# Changing a minibinder against a Kp4 domain protein

The starting design is a 90-residue minibinder that rests two helices against loops of its target, the killer toxin Kp4 domain-containing protein from Heterodermia speciosa. All structures and binding effects here come from a prediction model, and none is measured.

Target: MHFTTATILSALAAVPLASGLGINCRGSSGCVGSSSTMRNLQSRMQGVPADAYFSNGEQIICNEHQICVFFQSISGVKRQSAAQLGLNDLVAHGCNICGSDPTEPGNDVSKGQLTVNWVSQTHPTWGYVAD

Starting design: MSLKELNPAELLVAAEGLKIAKKEIEKNAKAFQKAKGKEQEKLKEKLVKNIMKKVRKKLKGKKKKLPKASRKKVEKVMEHQARIRYDALA

Predicted complex (target, then binder):
Amino acid sequence: MHFTTATILSALAAVPLASGLGINCRGSSGCVGSSSTMRNLQSRMQGVPADAYFSNGEQIICNEHQICVFFQSISGVKRQSAAQLGLNDLVAHGCNICGSDPTEPGNDVSKGQLTVNWVSQTHPTWGYVAD
Amino acid sequence: MSLKELNPAELLVAAEGLKIAKKEIEKNAKAFQKAKGKEQEKLKEKLVKNIMKKVRKKLKGKKKKLPKASRKKVEKVMEHQARIRYDALA
């Protein structure tokens, strides 16, 4: 019987890889703009009603360069305060234009994220912000 | 804010209600934006009532999954979500 658990060890090694992608400043090649882009979206989010709820994939706000704020990989809905906290985290992390912040404990965006990224067509429910 | 936050089970059902609201608002967005002033306000009330008819029908199907108080709480939240979304279109 070979290491019989070599495949099992590969599955166990995947656990560290599953926790590897936390808060990040990644985005598509369309993430081009002013170094104040994230801060402008952060400020604009304050104008979205505090009692609003957002669904998965809903574009909340966008700038004039098709960079939008939306949740990914969530179940249910998230409140405006969750989107505000995500933007605050991304600014504090040093993301200037695009990025993703986990919504759940464990610093793992695959379990839910607030995303700032370029989109091919904008449909922001709560409007646009100037860059 | 006078509304209490939704618990996890209520949030899942609220996602279904918000899906209904978004679909109906997309359907009626052009007609709503064409209306002006007092006529737009009257149309908003009619359109919100139509959304809530569909939401209440969905929530009746959740009777075994959610207590009555939770279903009524989700109804209030969904009506508010429909209103603020139409306000943003105005």
């Amino acid at each position: 019987m070979h290491f019989t658990t070599a495949t099992i060890l590969s599955a166990l090694a995947a656990v560290p890889l599953a926790s590897g992608l936390g808060i990040n400043c990644r985005g598509s090649s369309g993430c081009v703009g002013s170094s104040s882009t994230m801060r402008n979206l952060q400020s604009r989010m304050q104008g979205v009603p505090a009692d609003a709820y957002f669904s998965n994939g809903e574009q909340i706000i966008c700038n004039e360069h098709q960079i939008c704020v939306f949740f990914q990989s969530i179940s249910g809905v998230k409140r405006q305060s969750a989107a505000q906290l995500g933007l605050n985290d991304l600014v504090a992390h040093g993301c200037n234009i695009c990025g993703s912040d986990p919504t759940e404990p464990g610093n793992d965006v695959s379990k839910g994220q607030l995303t700032v990224n370029w989109v091919s067509q904008t449909h922001p429910t709560w409007g646009y912000v100037a860059d | 804010m006078s509304l209490k936050e939704l618990n996890p089970a209520e949030l899942l059902v609220a996602a279904e209600g918000l899906k209904i609201a978004k679909k109906e608002i997309e359907k009626n967005a052009k007609a709503f934006q064409k209306a002006k002033g007092k006529e737009q306000e009257k149309l908003k009330e009619k359109l919100v009532k139509n959304i809530m008819k569909k939401v209440r029908k969905k929530l009746k199907g959740k009777k075994k999954k959610l207590p009555k108080a939770s279903r009524k709480k989700v109804e209030k939240v969904m009506e508010h979500q429909a209103r603020i979304r139409y306000d943003a279109l105005a």

Binder helix 1 lies along target Y53 to S55 and S75 to V77. Helix 3 meets target D51 to Y53, E58, T125 and W126, while the binder's N-terminal loop reaches target Y53 and R79. Each mutant is made from, and compared with, the best design so far.

## E5Q + K22Q

Q: Binder E5 forms a salt bridge with target R79, and binder K22 hydrogen-bonds to target S55. What if both become glutamine?

A: The mutant is predicted to bind far more weakly, and the model cannot place it reliably. Losing the charges may matter, but neither change is tested alone.

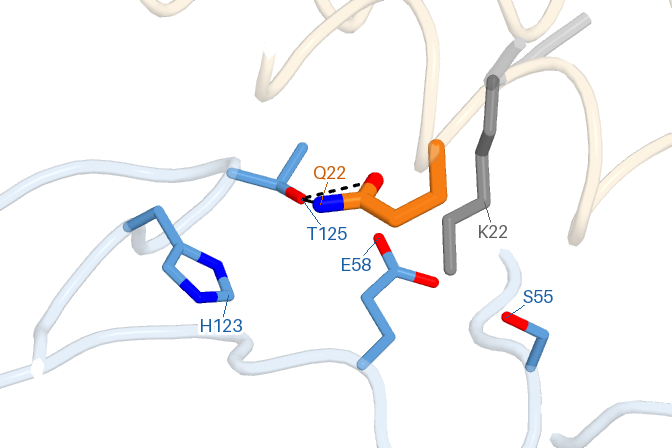
K22Q near target S55, E58, H123 and T125, with the old side chain gray, the new one orange and target residues blue. These views use one predicted model apiece and draw its polar contacts as dashes; the text follows the consensus of the predictions, so the two can differ.

## Q81M

Q: Binder Q81, in helix 3, hydrogen-bonds to the backbone of target D51 and Y53 and rests against A52 and Y53. How does methionine compare?

A: It ranks far worse, with no trustworthy placement. Methionine is similar in size but lacks the amide, so those hydrogen bonds are probably important.

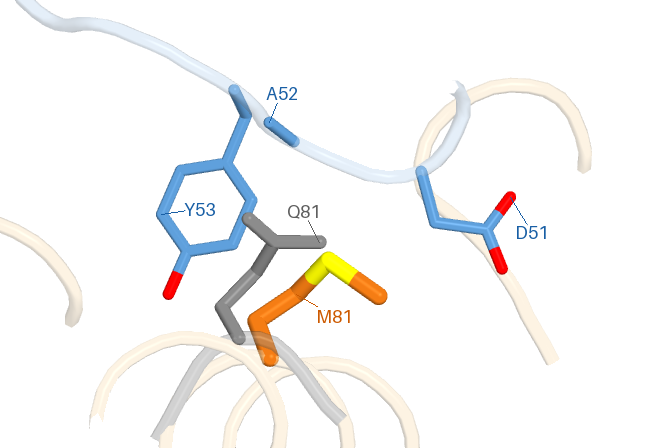
Q81M beside target D51, A52 and Y53.

## L11K + R85N

Q: Binder L11 contacts target Y53 and V77. Binder R85 hydrogen-bonds to target Y53's backbone, pairs with E58 and lies against T125 and W126. What do lysine and asparagine do here?

A: Together they underperform badly in silico, leaving the pose uncertain. Lysine brings charge to a hydrophobic patch, while asparagine lacks arginine's charge and reach. Either could be responsible.

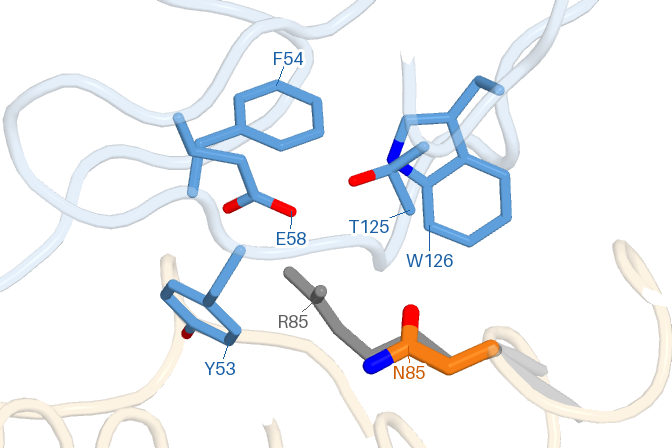
R85N, overlaid on the earlier pose, with target Y53, F54, E58, T125 and W126.

## L3F + Q81N

Q: Binder loop residue L3 only grazes target R79, while Q81 bonds to the backbone of target D51 and Y53. What follows from an aromatic ring at 3 and a shorter amide at 81?

A: The pair is predicted to strengthen binding, and both changes are kept. Binder N81 preserves glutamine's contacts, F3 rests on target D51 and bonds through its backbone to target R79, and binder I84 gains target P49. The fit may be closer, though this mutant cannot divide the credit.

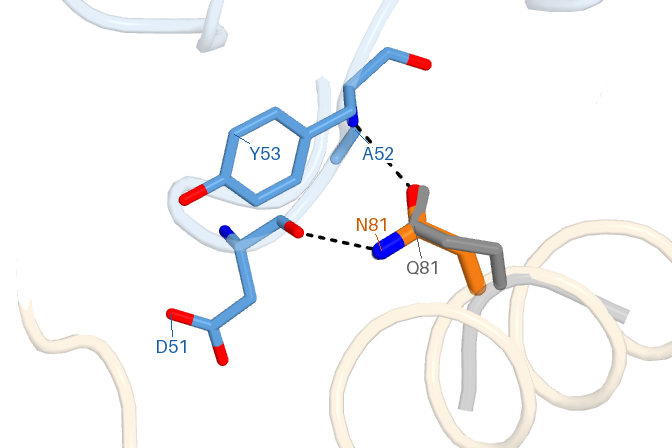
Q81N beside target D51, A52 and Y53.

## Q33R

Q: Binder Q33, in helix 1, has no lasting contact with the target. Does arginine make a difference?

A: The mutant ranks better and becomes the best design so far. R33 makes no lasting contact either, so the interface does not explain the gain.

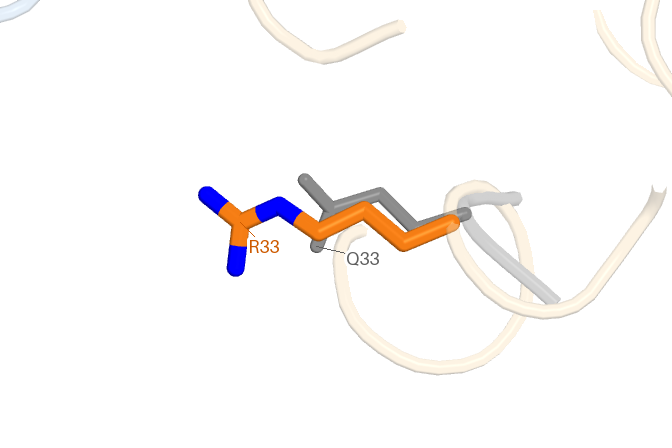
Q33R, with no target residue near enough to draw.

## L18N + K22R

Q: Binder L18 lies against target Y53, F54 and S55. Binder K22 bonds to target S55 and touches E58. How do asparagine and arginine fare?

A: By the model, this mutant is far less likely to bind, and no reliable pose emerges. A small polar residue may suit the aromatic patch poorly, but the bulkier arginine could also contribute.

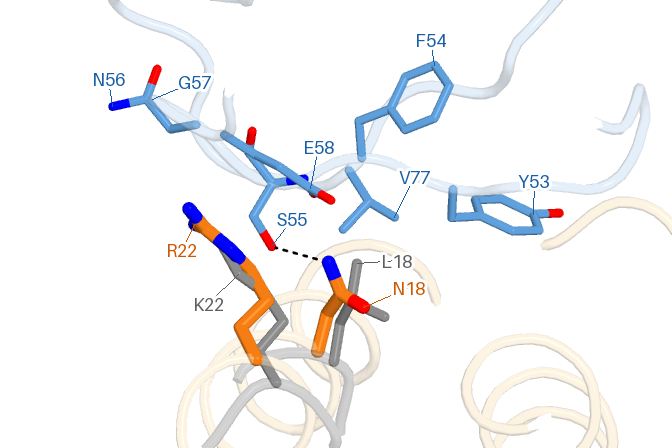
L18N + K22R with target Y53 through E58 and V77.

## S2Y

Q: Binder S2, in the N-terminal loop, brushes target D51 and R79. What happens with tyrosine?

A: The change is predicted to be very harmful. Y2 finds no stable partner, and binder L11 loses target Y53. The large ring may disturb the loop and nearby helix.

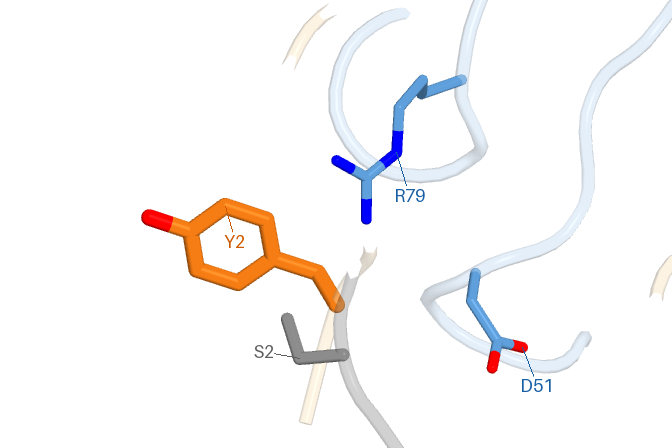
S2Y near target D51 and R79.

## N81R

Q: Binder N81 bonds to the backbone of target D51 and Y53 and rests against A52 and Y53. How does arginine compare?

A: Arginine ranks far worse, and the model finds no dependable pose. It can donate hydrogen bonds, but is probably too long for a site so close to the target backbone.

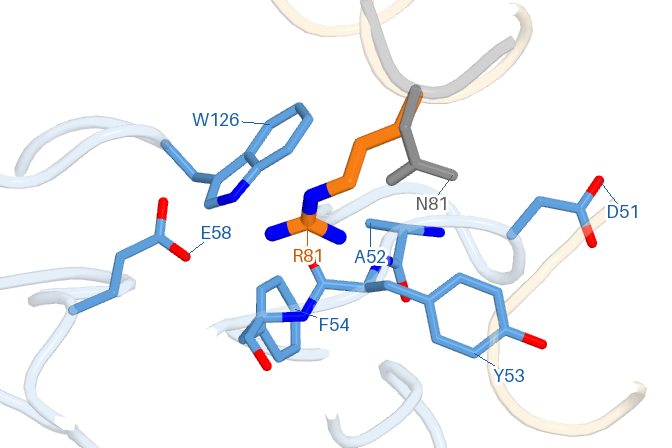
N81R, overlaid on the earlier pose, with target D51 through F54, E58 and W126.

## S2D + L11K

Q: Binder S2 skims target D51 and R79, and binder L11 contacts target Y53 and V77. What if both take a charge?

A: Predicted binding weakens sharply. Binder D2 has no regular partner, K11 keeps target V77 but loses Y53, and binder K22 loses its bond to target S55. Both mutants containing L11K fare poorly, suggesting a need for a hydrophobic residue, although neither isolates it.

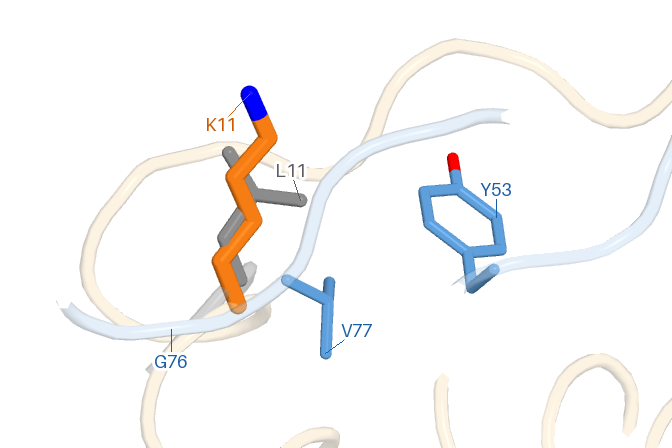
L11K beside target Y53, G76 and V77.

## E5V

Q: At this stage, binder E5 only lightly touches target R79. What does valine do?

A: It greatly underperforms in silico. The pose shifts, and V5 meets target Y128. Binder K22 loses its bond to target S55, and binder N81 loses its D51 bond and A52 contact on the target. Glutamate's attraction to R79 may help orient the binder.

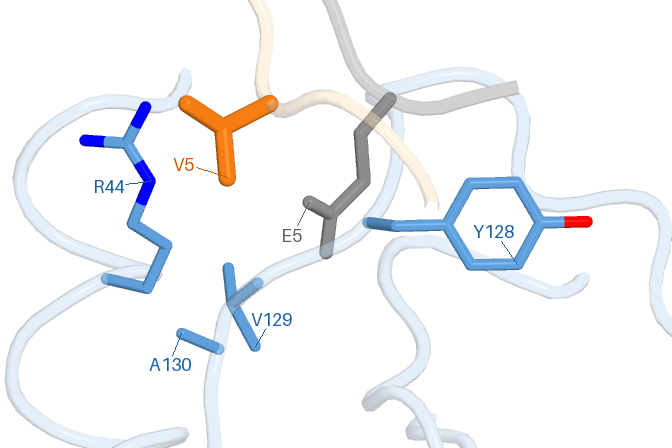
E5V, with the old binder overlaid on the new pose, near target R44, Y128, V129 and A130.

## H80L

Q: Binder H80, in helix 3, rests against target D51. How does leucine fare?

A: The model ranks it far worse, although L80 still touches target D51. Histidine can hydrogen-bond to that carboxylate, as in the starting design, so its polarity is a plausible advantage.

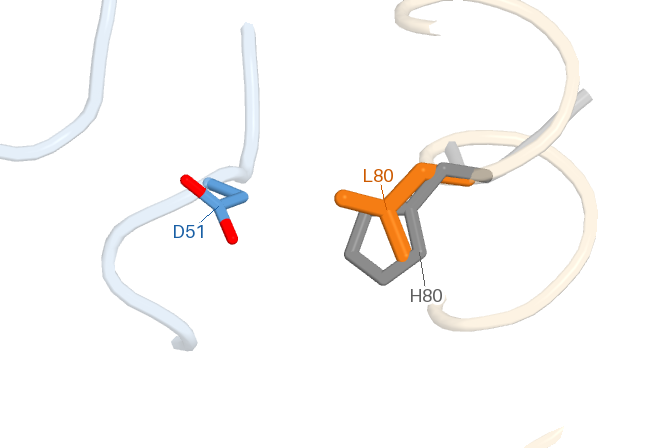
H80L beside target D51.

## V77T

Q: Binder V77, in helix 3, leans on target Y53. What if one methyl group becomes a hydroxyl?

A: Threonine is predicted to be helpful and is carried forward. Binder T77 keeps the contact with target Y53, while binder L18 loses target S55. No new hydrogen bond to the target appears, so the gain is unexplained.

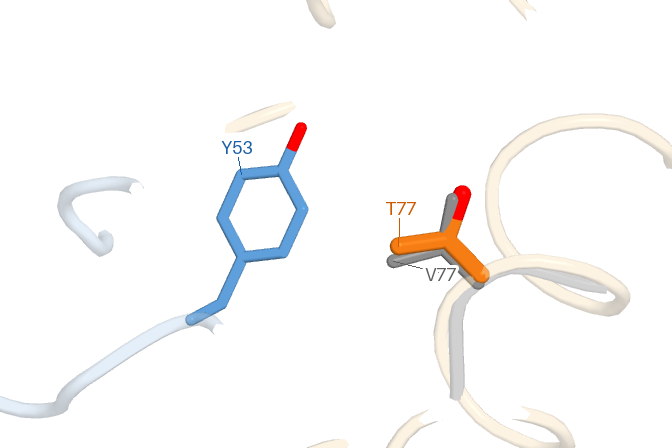
Binder V77T beside target Y53.

## A15E

Q: Binder A15, in helix 1, sits against target G76. What does glutamate bring?

A: The change is predicted to be harmless but no better, so alanine stays. E15 bonds to target G76's backbone and touches target G76 and V77. The cost of partly burying a charge may offset those additions.

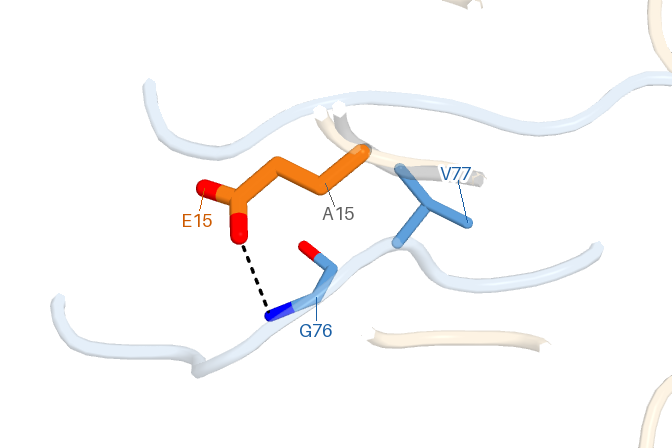
A15E beside target G76 and V77.

## S2A

Q: Binder S2 now has no persistent target contact. Does removing its hydroxyl matter?

A: The mutant ranks worse, with A2 just grazing target D51. Contacts do not explain why. Serine may help shape the loop, which would also fit the tyrosine and aspartate results.

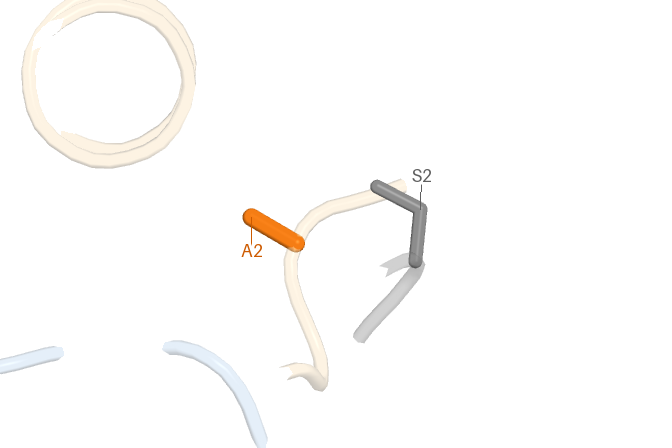
S2A, with the old binder overlaid on the new pose and no target residue near enough to draw.

## A14F

Q: Binder A14, in helix 1, makes only glancing contact with target V77. How does phenylalanine compare?

A: The two rank about equally, and alanine stays. F14 reaches target Y53 and V77, and binder L6 gains a backbone hydrogen bond to target Y53. However, binder L11, L12 and L18 lose target V77, S75 and Y53, respectively. The ring seems to trade one set of contacts for another.

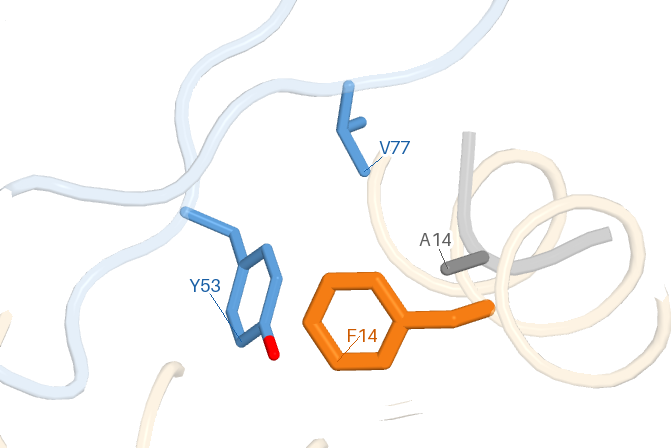
A14F beside target Y53 and V77.

## N81Q

Q: Binder N81 still bonds to the backbone of target D51 and Y53. What if the original glutamine returns?

A: It is predicted to weaken binding greatly. Q81 makes the same contacts and binder L18 regains target S55, but binder L11 loses target Y53 and binder K22 loses its salt bridge to target E58. The extra methylene may shift how helix 1 sits. This single change supports a contribution from Q81N to the earlier paired gain.

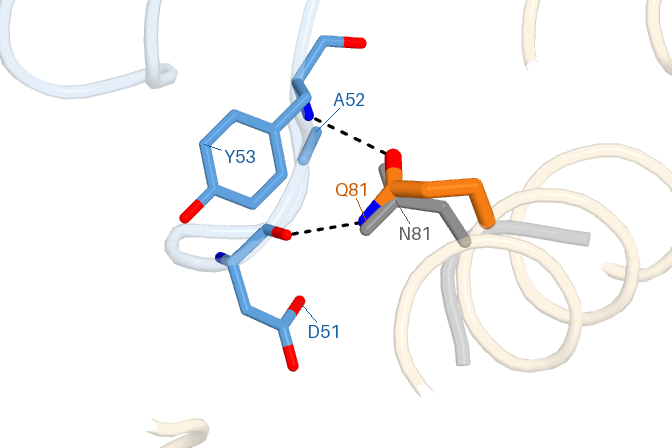
N81Q beside target D51, A52 and Y53.

## The final design and what the target favors

The best design overall carries L3F + Q33R + V77T + Q81N. It ranks far better than the start, and its predicted interface is confident.

Final design: MSFKELNPAELLVAAEGLKIAKKEIEKNAKAFRKAKGKEQEKLKEKLVKNIMKKVRKKLKGKKKKLPKASRKKVEKTMEHNARIRYDALA

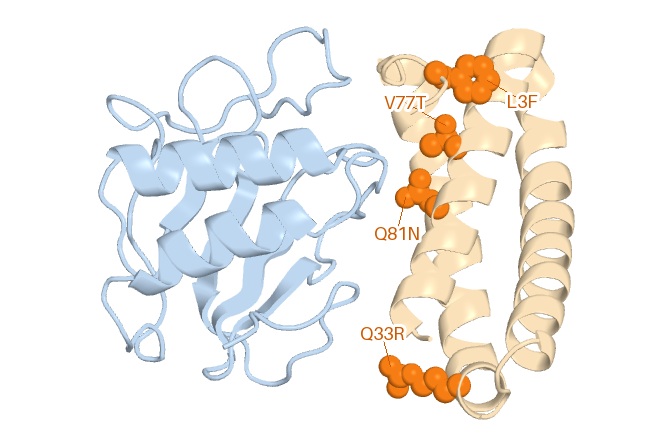
The final complex, with the target pale blue, the binder pale orange and changed side chains as orange spheres.

The predictions favor a short amide at binder position 81, bonded to the backbone of target D51 and Y53. Around target Y53, they support hydrophobic binder L6, L11 and L18, with threonine preferred to valine at binder 77. Binder I84 and A88 cover target W126, though neither is varied.

Polar partners complete the modelled interface: binder E5 with target R79, binder H80 with target D51, binder K22 with target S55 and E58, and binder R85 with target E58 and the Y53 backbone. The evidence for L11, L18, K22 and R85 comes only from paired changes. Binder S2 and R33 are favored for reasons their contacts do not reveal.

The predictions argue against longer side chains at binder 81, nonpolar replacements at 5 or 80 and, less certainly, charged or polar ones at 11 or 18. Larger residues at 14 or 15 make new contacts without a predicted benefit.